Scientist: The target is a DUF1108 family protein from Staphylococcus.

Target sequence: MYFKEGKQINQIIEIEGFKLRKQVIREKYKVRVIVLTMDYNYVDEVTVTSETDIDAAEEVLMQSVYDYIRYETDELDKIIACFTKG

Starting minibinder: HKKLSPKELEAFRKELEAFLKGFKEVHARRTVRAAENSGDPVKTARVKKRNEESYNRHKKRADEALARAAN

Modelled complex:
């Protein structure tokens, strides 16, 4: 997917040492906020119908992203390190 | 590197199994339910695919770590 109609903002964010991509896509009657991995794998997204709701929707999205990071990286790595550190 | 004792290996296996079970029964189900509640079938399909790929990756990593600790 290259361009879509409407404006798309892309930025790299960093959470607990992990870089992720945040995309804000403005469509005719809605705004989509999508988080992807650096390899463009899907993490989660939210959709809102008003610019004034974007910040609150992003807070909900970030809670989901923190949970994703935990189950993708931190928890398993901690378990493995606990039993295998030299 | 050092091998784990039988007791340590059993504890390691149990912790890895608990993580994988929690991923499947708690995390993956919760995220699918949330996606379904959004009313967006595309989002729901994406979350299901993501969870399946993540689980398989975690299972592989856990099996490899356990095998290394046993040898």
């Amino acid at each position: 997917m290259y361009f879509k109609e409407g404006k798309q903002i892309n930025q790299i964010i960093e959470i607990e040492g992990f870089k992720l991509r945040k995309q804000v896509i403005r469509e005719k009657y809605k705004v989509r906020v999508i988080v992807l991995t650096m390899d463009y794998n899907y993490v989660d997204e939210v959709t809102v119908t008003s610019e004034t709701d974007i910040d609150a929707a992003e807070e909900v999205l970030m809670q989901s992203v923190y949970d994703y990071i935990r189950y993708e990286t931190d928890e398993l790595d901690k378990i493995i390190a606990c039993f295998t550190k030299g | 590197h050092k091998k784990l004792s039988p007791k340590e290996l059993e504890a390691f296996r149990k912790e890895l199994e608990a993580f994988l079970k929690g991923f499947k029964e708690v995390h993956a189900r919760r995220t699918v339910r949330a996606a379904e509640n959004s009313g967006d079938p595309v989002k729901t399909a994406r979350v299901k695919k993501r969870n399946e790929e993540s689980y398989n990756r975690h299972k592989k990593r856990a099996d490899e770590a356990l095998a290394r600790a046993a040898n």

Colleague: All structures and outcomes here are computed, and only experiments could confirm them.

Scientist: What does N37->H do in the binder's first helix?

Colleague: It ranks about the same, so the starting sequence remains the working design. N37 has no lasting contact, while histidine rests against target E45 and hydrogen-bonds to target T47, with no evident benefit.

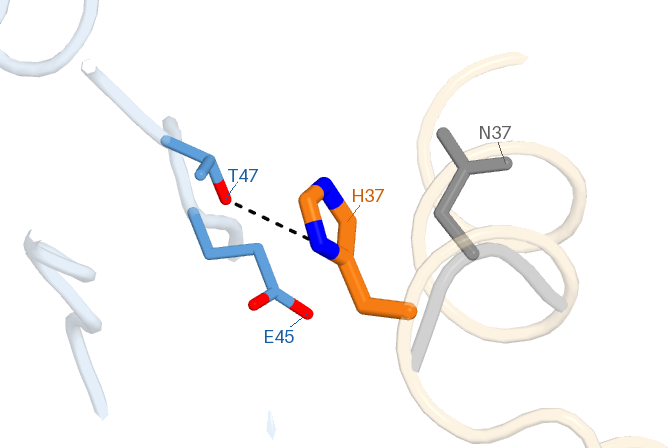
N37->H near target E45 and T47, with the old binder overlaid on the new pose; close-ups show old side chains gray, new ones orange and target residues blue. Only one of the repeated predictions is pictured each time, with dashes for its possible hydrogen bonds; the text goes by what most predictions agree on, which may be fewer bonds.

Scientist: How about F12->Y, F19->M and R30->S in helix 1, with A65->P in helix 2?

Colleague: That mutant ranks far worse and cannot be placed reliably. Originally, binder F12 covers target I79, I80, F83 and T84, and F19 meets target E75, L76 and I79. Binder R30 pairs with target D67, and A65 touches target I80. Disturbed hydrophobic packing, a lost salt bridge or a proline-distorted helix could each contribute.

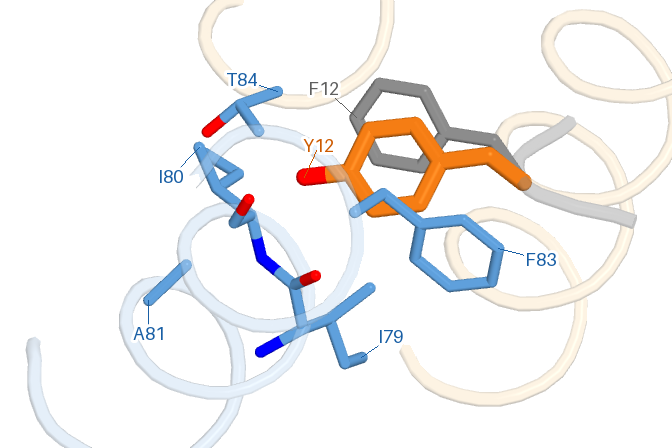
F12->Y overlaid on the earlier pose, near target I79, I80, F83 and T84.

Scientist: And E8->L, A11->V and H27->K in helix 1, plus S54->K in helix 2?

Colleague: Worse, with an uncertain binding position. Beforehand, binder E8 grazes target F83 and A11 lies against it, while H27 meets target Y71 and S54 hydrogen-bonds to target E72. The longer lysines may fit poorly, but no mutation can be singled out.

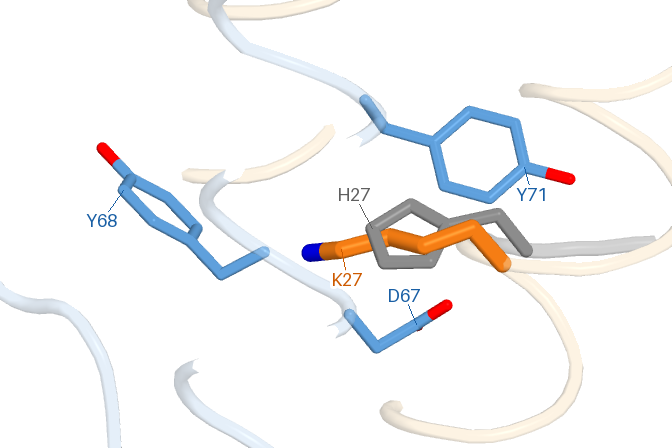
H27->K overlaid on the earlier pose, near target D67, Y68 and Y71.

Scientist: What if N37->H comes with R30->Q, and with V42->A and K43->Y in helix 2?

Colleague: This ranks better and becomes the working design. The binder shifts. Its residue 30 trades the salt bridge to target D67 for contact with Y42 and Y68 and a hydrogen bond to the V43 backbone. Binder H37 hydrogen-bonds to target R32 and E45. Binder residue 43 leaves target D44 and E45 to lay its new ring against Y42, while binder residue 42 stays uninvolved.

Elsewhere, binder V26 reaches target Y68 and Y71, R33 pairs with target D44, and R46 escapes the like charge of target R32. Since N37->H alone changes little, the gain presumably needs at least one other mutation.

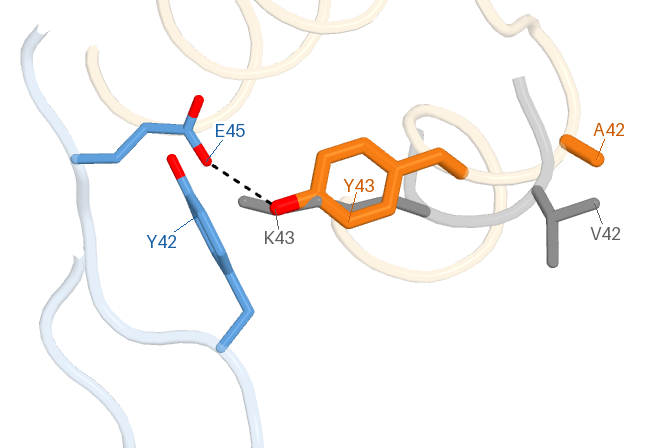
K43->Y and V42->A near target Y42 and E45, with the old binder overlaid on the new pose.

Scientist: What about F12->W alone?

Colleague: The ranking gets worse. Tryptophan keeps target I79 and F83 and reaches C82, but lets go of I80 and T84. Binder A11 and E15 also lose target F83. The larger ring probably fits this hydrophobic patch less well.

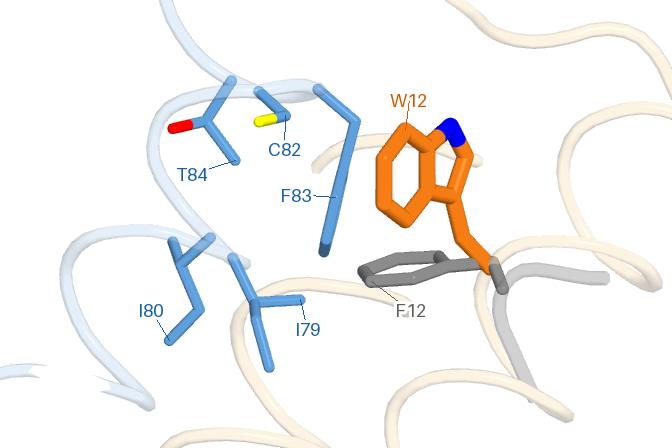
F12->W beside target I79, I80, C82, F83 and T84.

Scientist: And V26->I, in helix 1?

Colleague: It ranks better and joins the working design. Both side chains sit against target Y68 and Y71. With the partners unchanged, the likely explanation is that isoleucine's extra carbon fills the space beside those rings more snugly.

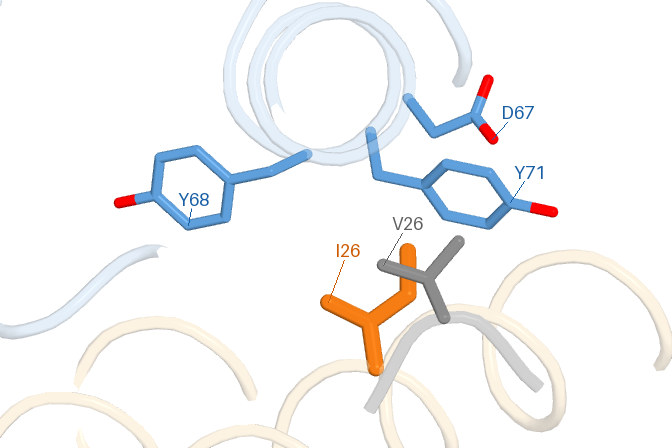
V26->I beside target D67, Y68 and Y71.

Scientist: Suppose we combine F23->L, K24->E and A28->E in helix 1 with R68->E in helix 2?

Colleague: The combination ranks better, and all of it carries forward. Binder residue 23 keeps target Y71 but releases E72, which now hydrogen-bonds to binder H27. Binder R46 gains hydrogen bonds to the backbone of target D39 and Y40. Positions 24, 28 and 68 have no persistent contact before or after. Leucine may make room, or the glutamates may act indirectly; their effects cannot be separated.

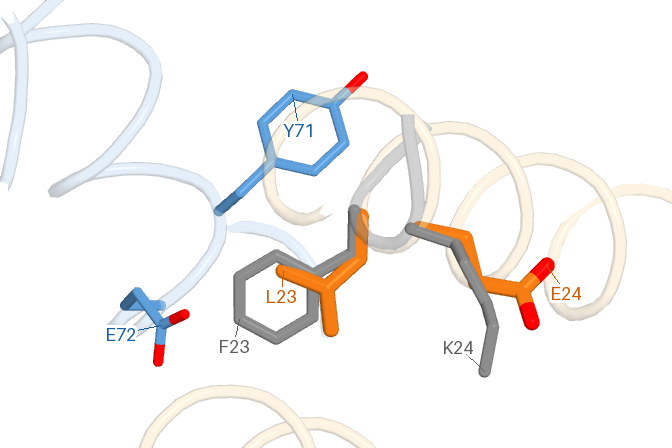
F23->L and K24->E, shown with target Y71 and E72.

Scientist: How do F12->H, F19->I, R29->Q and Y43->S fare?

Colleague: They rank far worse, and no dependable pose emerges. Both binder phenylalanines lose their large hydrophobic rings. R29, in helix 1, had paired with target D44 and hydrogen-bonded to S64, and binder Y43 had leaned on target Y42. Weakening both the hydrophobic and polar regions may be too much.

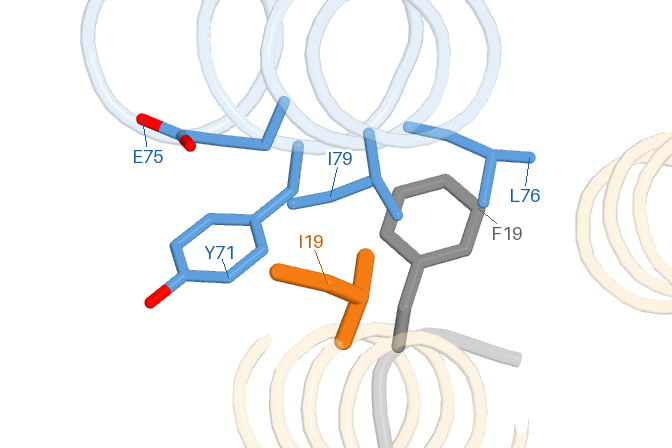
F19->I with target Y71, E75, L76 and I79.

Scientist: What happens with H58->R, in helix 2?

Colleague: It ranks worse. Arginine keeps histidine's contacts with target E72 and L76 and adds a salt bridge to E72, but loses the hydrogen bond to the Y71 backbone. Binder R46 and R50 also lose hydrogen bonds around target Y40, N41 and Y42. The charge pair apparently cannot make up for that.

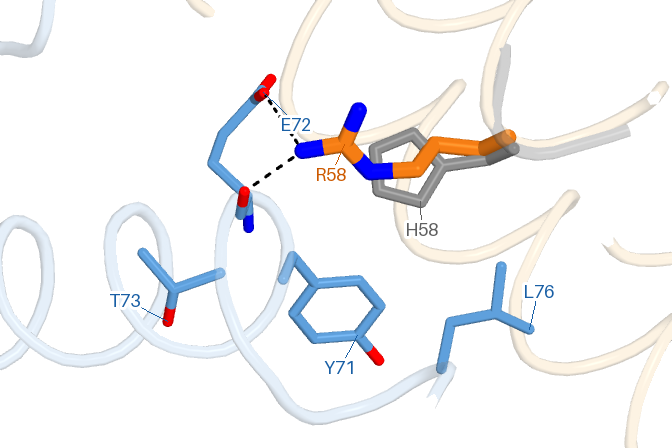
H58->R among target Y71, E72, T73 and L76.

Scientist: Take L4->E in the opening loop, with R33->N, A62->P and A65->L in the helices.

Colleague: That mutant comes out far worse. Binder E4 sets a charge against target F83, where leucine was, and N33 reduces the salt bridge with target D44 to a hydrogen bond. Binder P62 and L65 touch more than the alanines did, reaching target L76 and I80, and I80, F83 and T84, respectively. Yet binder A11 and E15 lose target F83. Crowding or proline strain may outweigh the added contact.

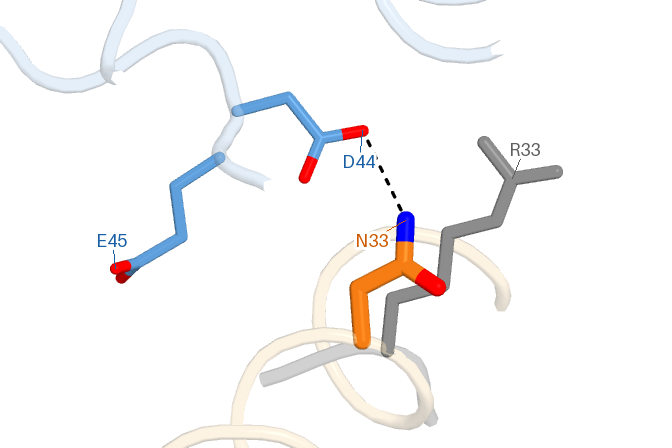
R33->N near target D44 and E45, with the old binder overlaid on the new pose.

Scientist: And F12->W together with I26->M, H37->M and R46->Y?

Colleague: The result ranks far worse. Binder W12 keeps its partners and hydrogen-bonds to the target I79 backbone, and M26 spreads to target D67 and E72. However, M37 loses the hydrogen bonds to target R32 and E45, and Y46 only brushes target Y40, dropping arginine's backbone bonds. These polar losses plausibly add to the cost of tryptophan seen earlier.

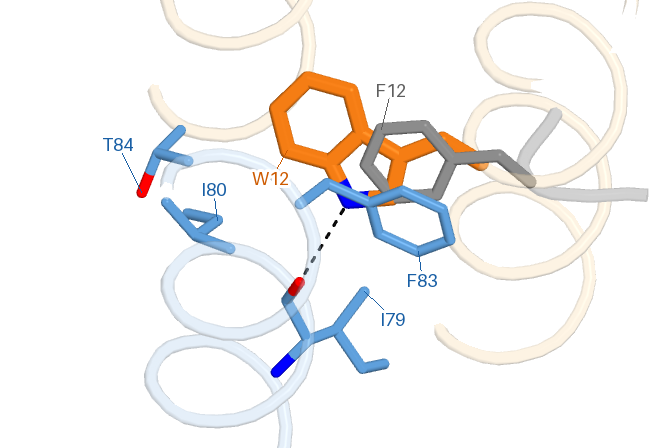
F12->W against target I79, I80, F83 and T84.

Scientist: What about F12->Y, F19->Y, Q30->N and R46->E?

Colleague: Together they rank worse. The binder tyrosines keep the phenylalanines' partners; Y12 adds target I79, and Y19 hydrogen-bonds to the target Y71 backbone. The shorter N30 moves from target V43 and Y68 to Y42. E46 loses its hold, perhaps repelled by target D39. Blame remains uncertain.

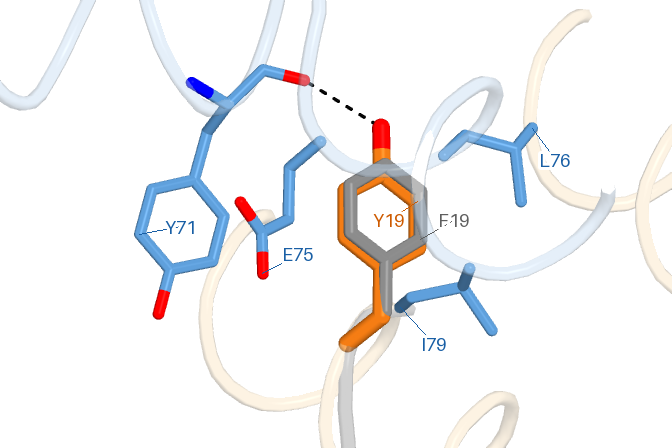
F19->Y beside target Y71, E75, L76 and I79.

Scientist: And F19->M, L23->N, R33->Y and S54->K?

Colleague: Far worse, with no trustworthy placement. Binder F19 and L23 had supplied nonpolar surface against target Y71, R33 a charge for target D44, and S54 a small hydrogen-bond partner for target E72. Any of these losses could matter.

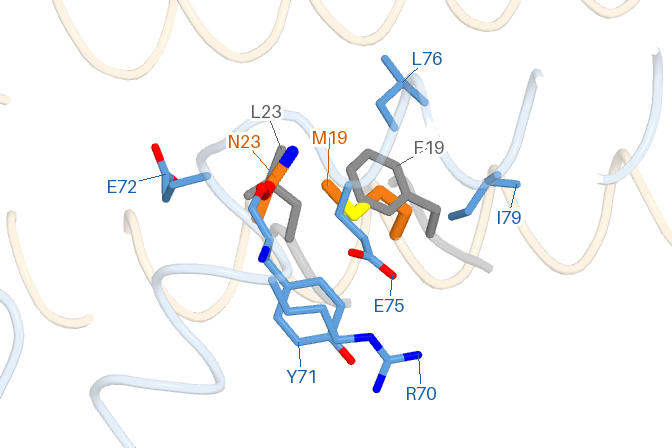
F19->M and L23->N near target Y71, E72, E75, L76 and I79.

Scientist: What does A11->P do in helix 1?

Colleague: The ranking is essentially unchanged, so alanine stays. Either residue touches target F83, though with proline, binder L4 loses that contact. Proline may be tolerated because it sits early in the helix.

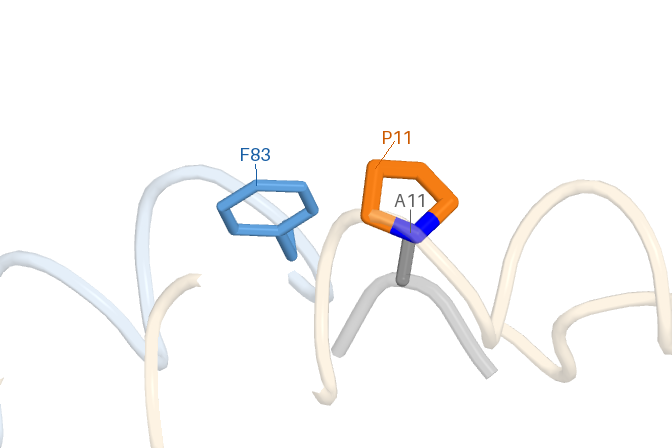
A11->P beside target F83.

Scientist: And A62->V in helix 2?

Colleague: It ranks about level and is not kept. Valine meets target L76 more fully than alanine, but neighbouring binder H58 and R61 lose contacts with target Y71 and I80. The effects may cancel.

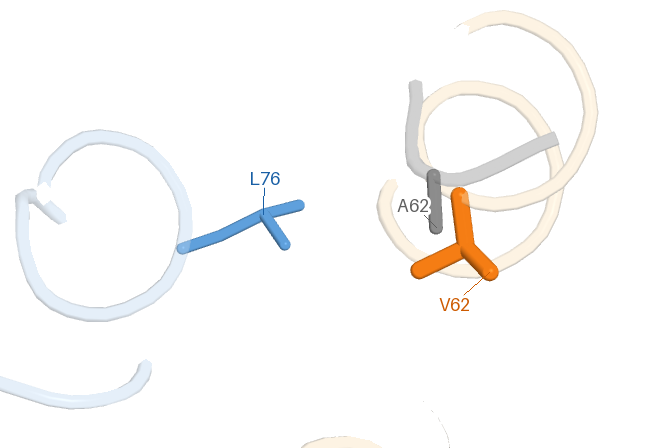
A62->V beside target L76.

Scientist: How about R46->H, in the same helix?

Colleague: This mutant ranks worse. Arginine hydrogen-bonds to the backbone of target D39 and Y40, whereas histidine only skims that loop, and binder R50 loses its bond to target N41. Arginine's reach and hydrogen-bond donors seem to matter, consistent with the tyrosine and glutamate mutants.

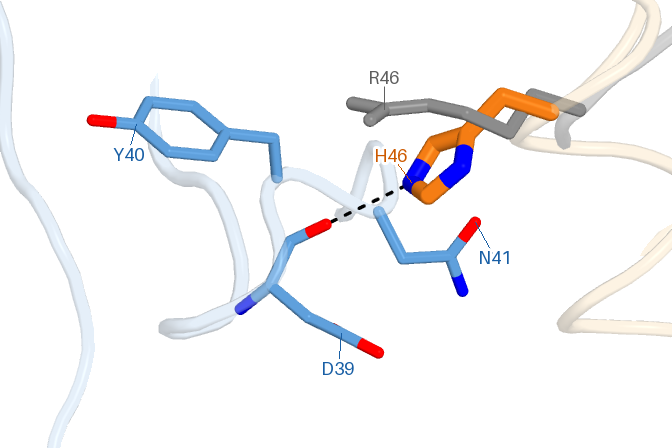
R46->H near target D39, Y40 and N41.

Scientist: Which design ranks best overall?

Colleague: The working design, carrying F23->L, K24->E, V26->I, A28->E, R30->Q, N37->H, V42->A, K43->Y and R68->E. It ranks far better than the start, with a confidently predicted interface.

Final sequence: HKKLSPKELEAFRKELEAFLKGLEEIHERQTVRAAEHSGDPAYTARVKKRNEESYNRHKKRADEALAEAAN

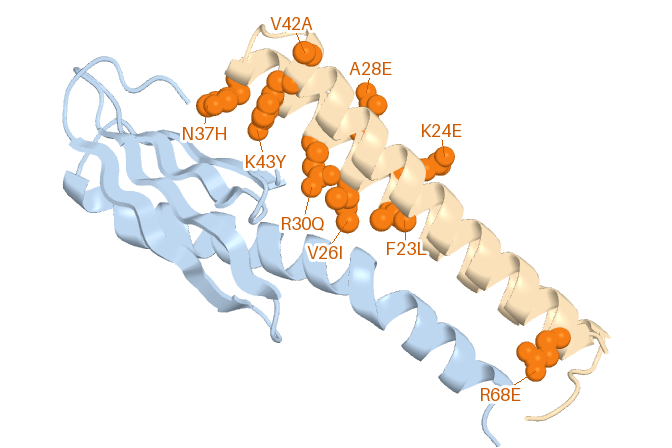
The final complex, with the target pale blue, the binder pale orange and side chains that differ from the start as orange spheres.

Scientist: So what does this target want from a binder?

Colleague: The predictions favor close-fitting hydrophobic side chains along the target's helices: binder F12 against I80, F83 and T84, F19 against L76 and I79, and I26 against Y68 and Y71, with L23 nearby. Binder Y43 rests on target Y42.

Around these, they favor well-placed polar groups. Binder R29 and R33 pair with target D44, H37 bonds to R32 and E45, and H27, S54 and H58 engage E72. Binder Q30, R46 and R50 hydrogen-bond to the target backbone between D39 and V43.

They argue against tryptophan at binder position 12, arginine at 58 and histidine at 46. Replacing F19 or putting proline in helix 2 also looks risky, though that evidence comes only from combined mutations. An added contact is not expected to help if it displaces others.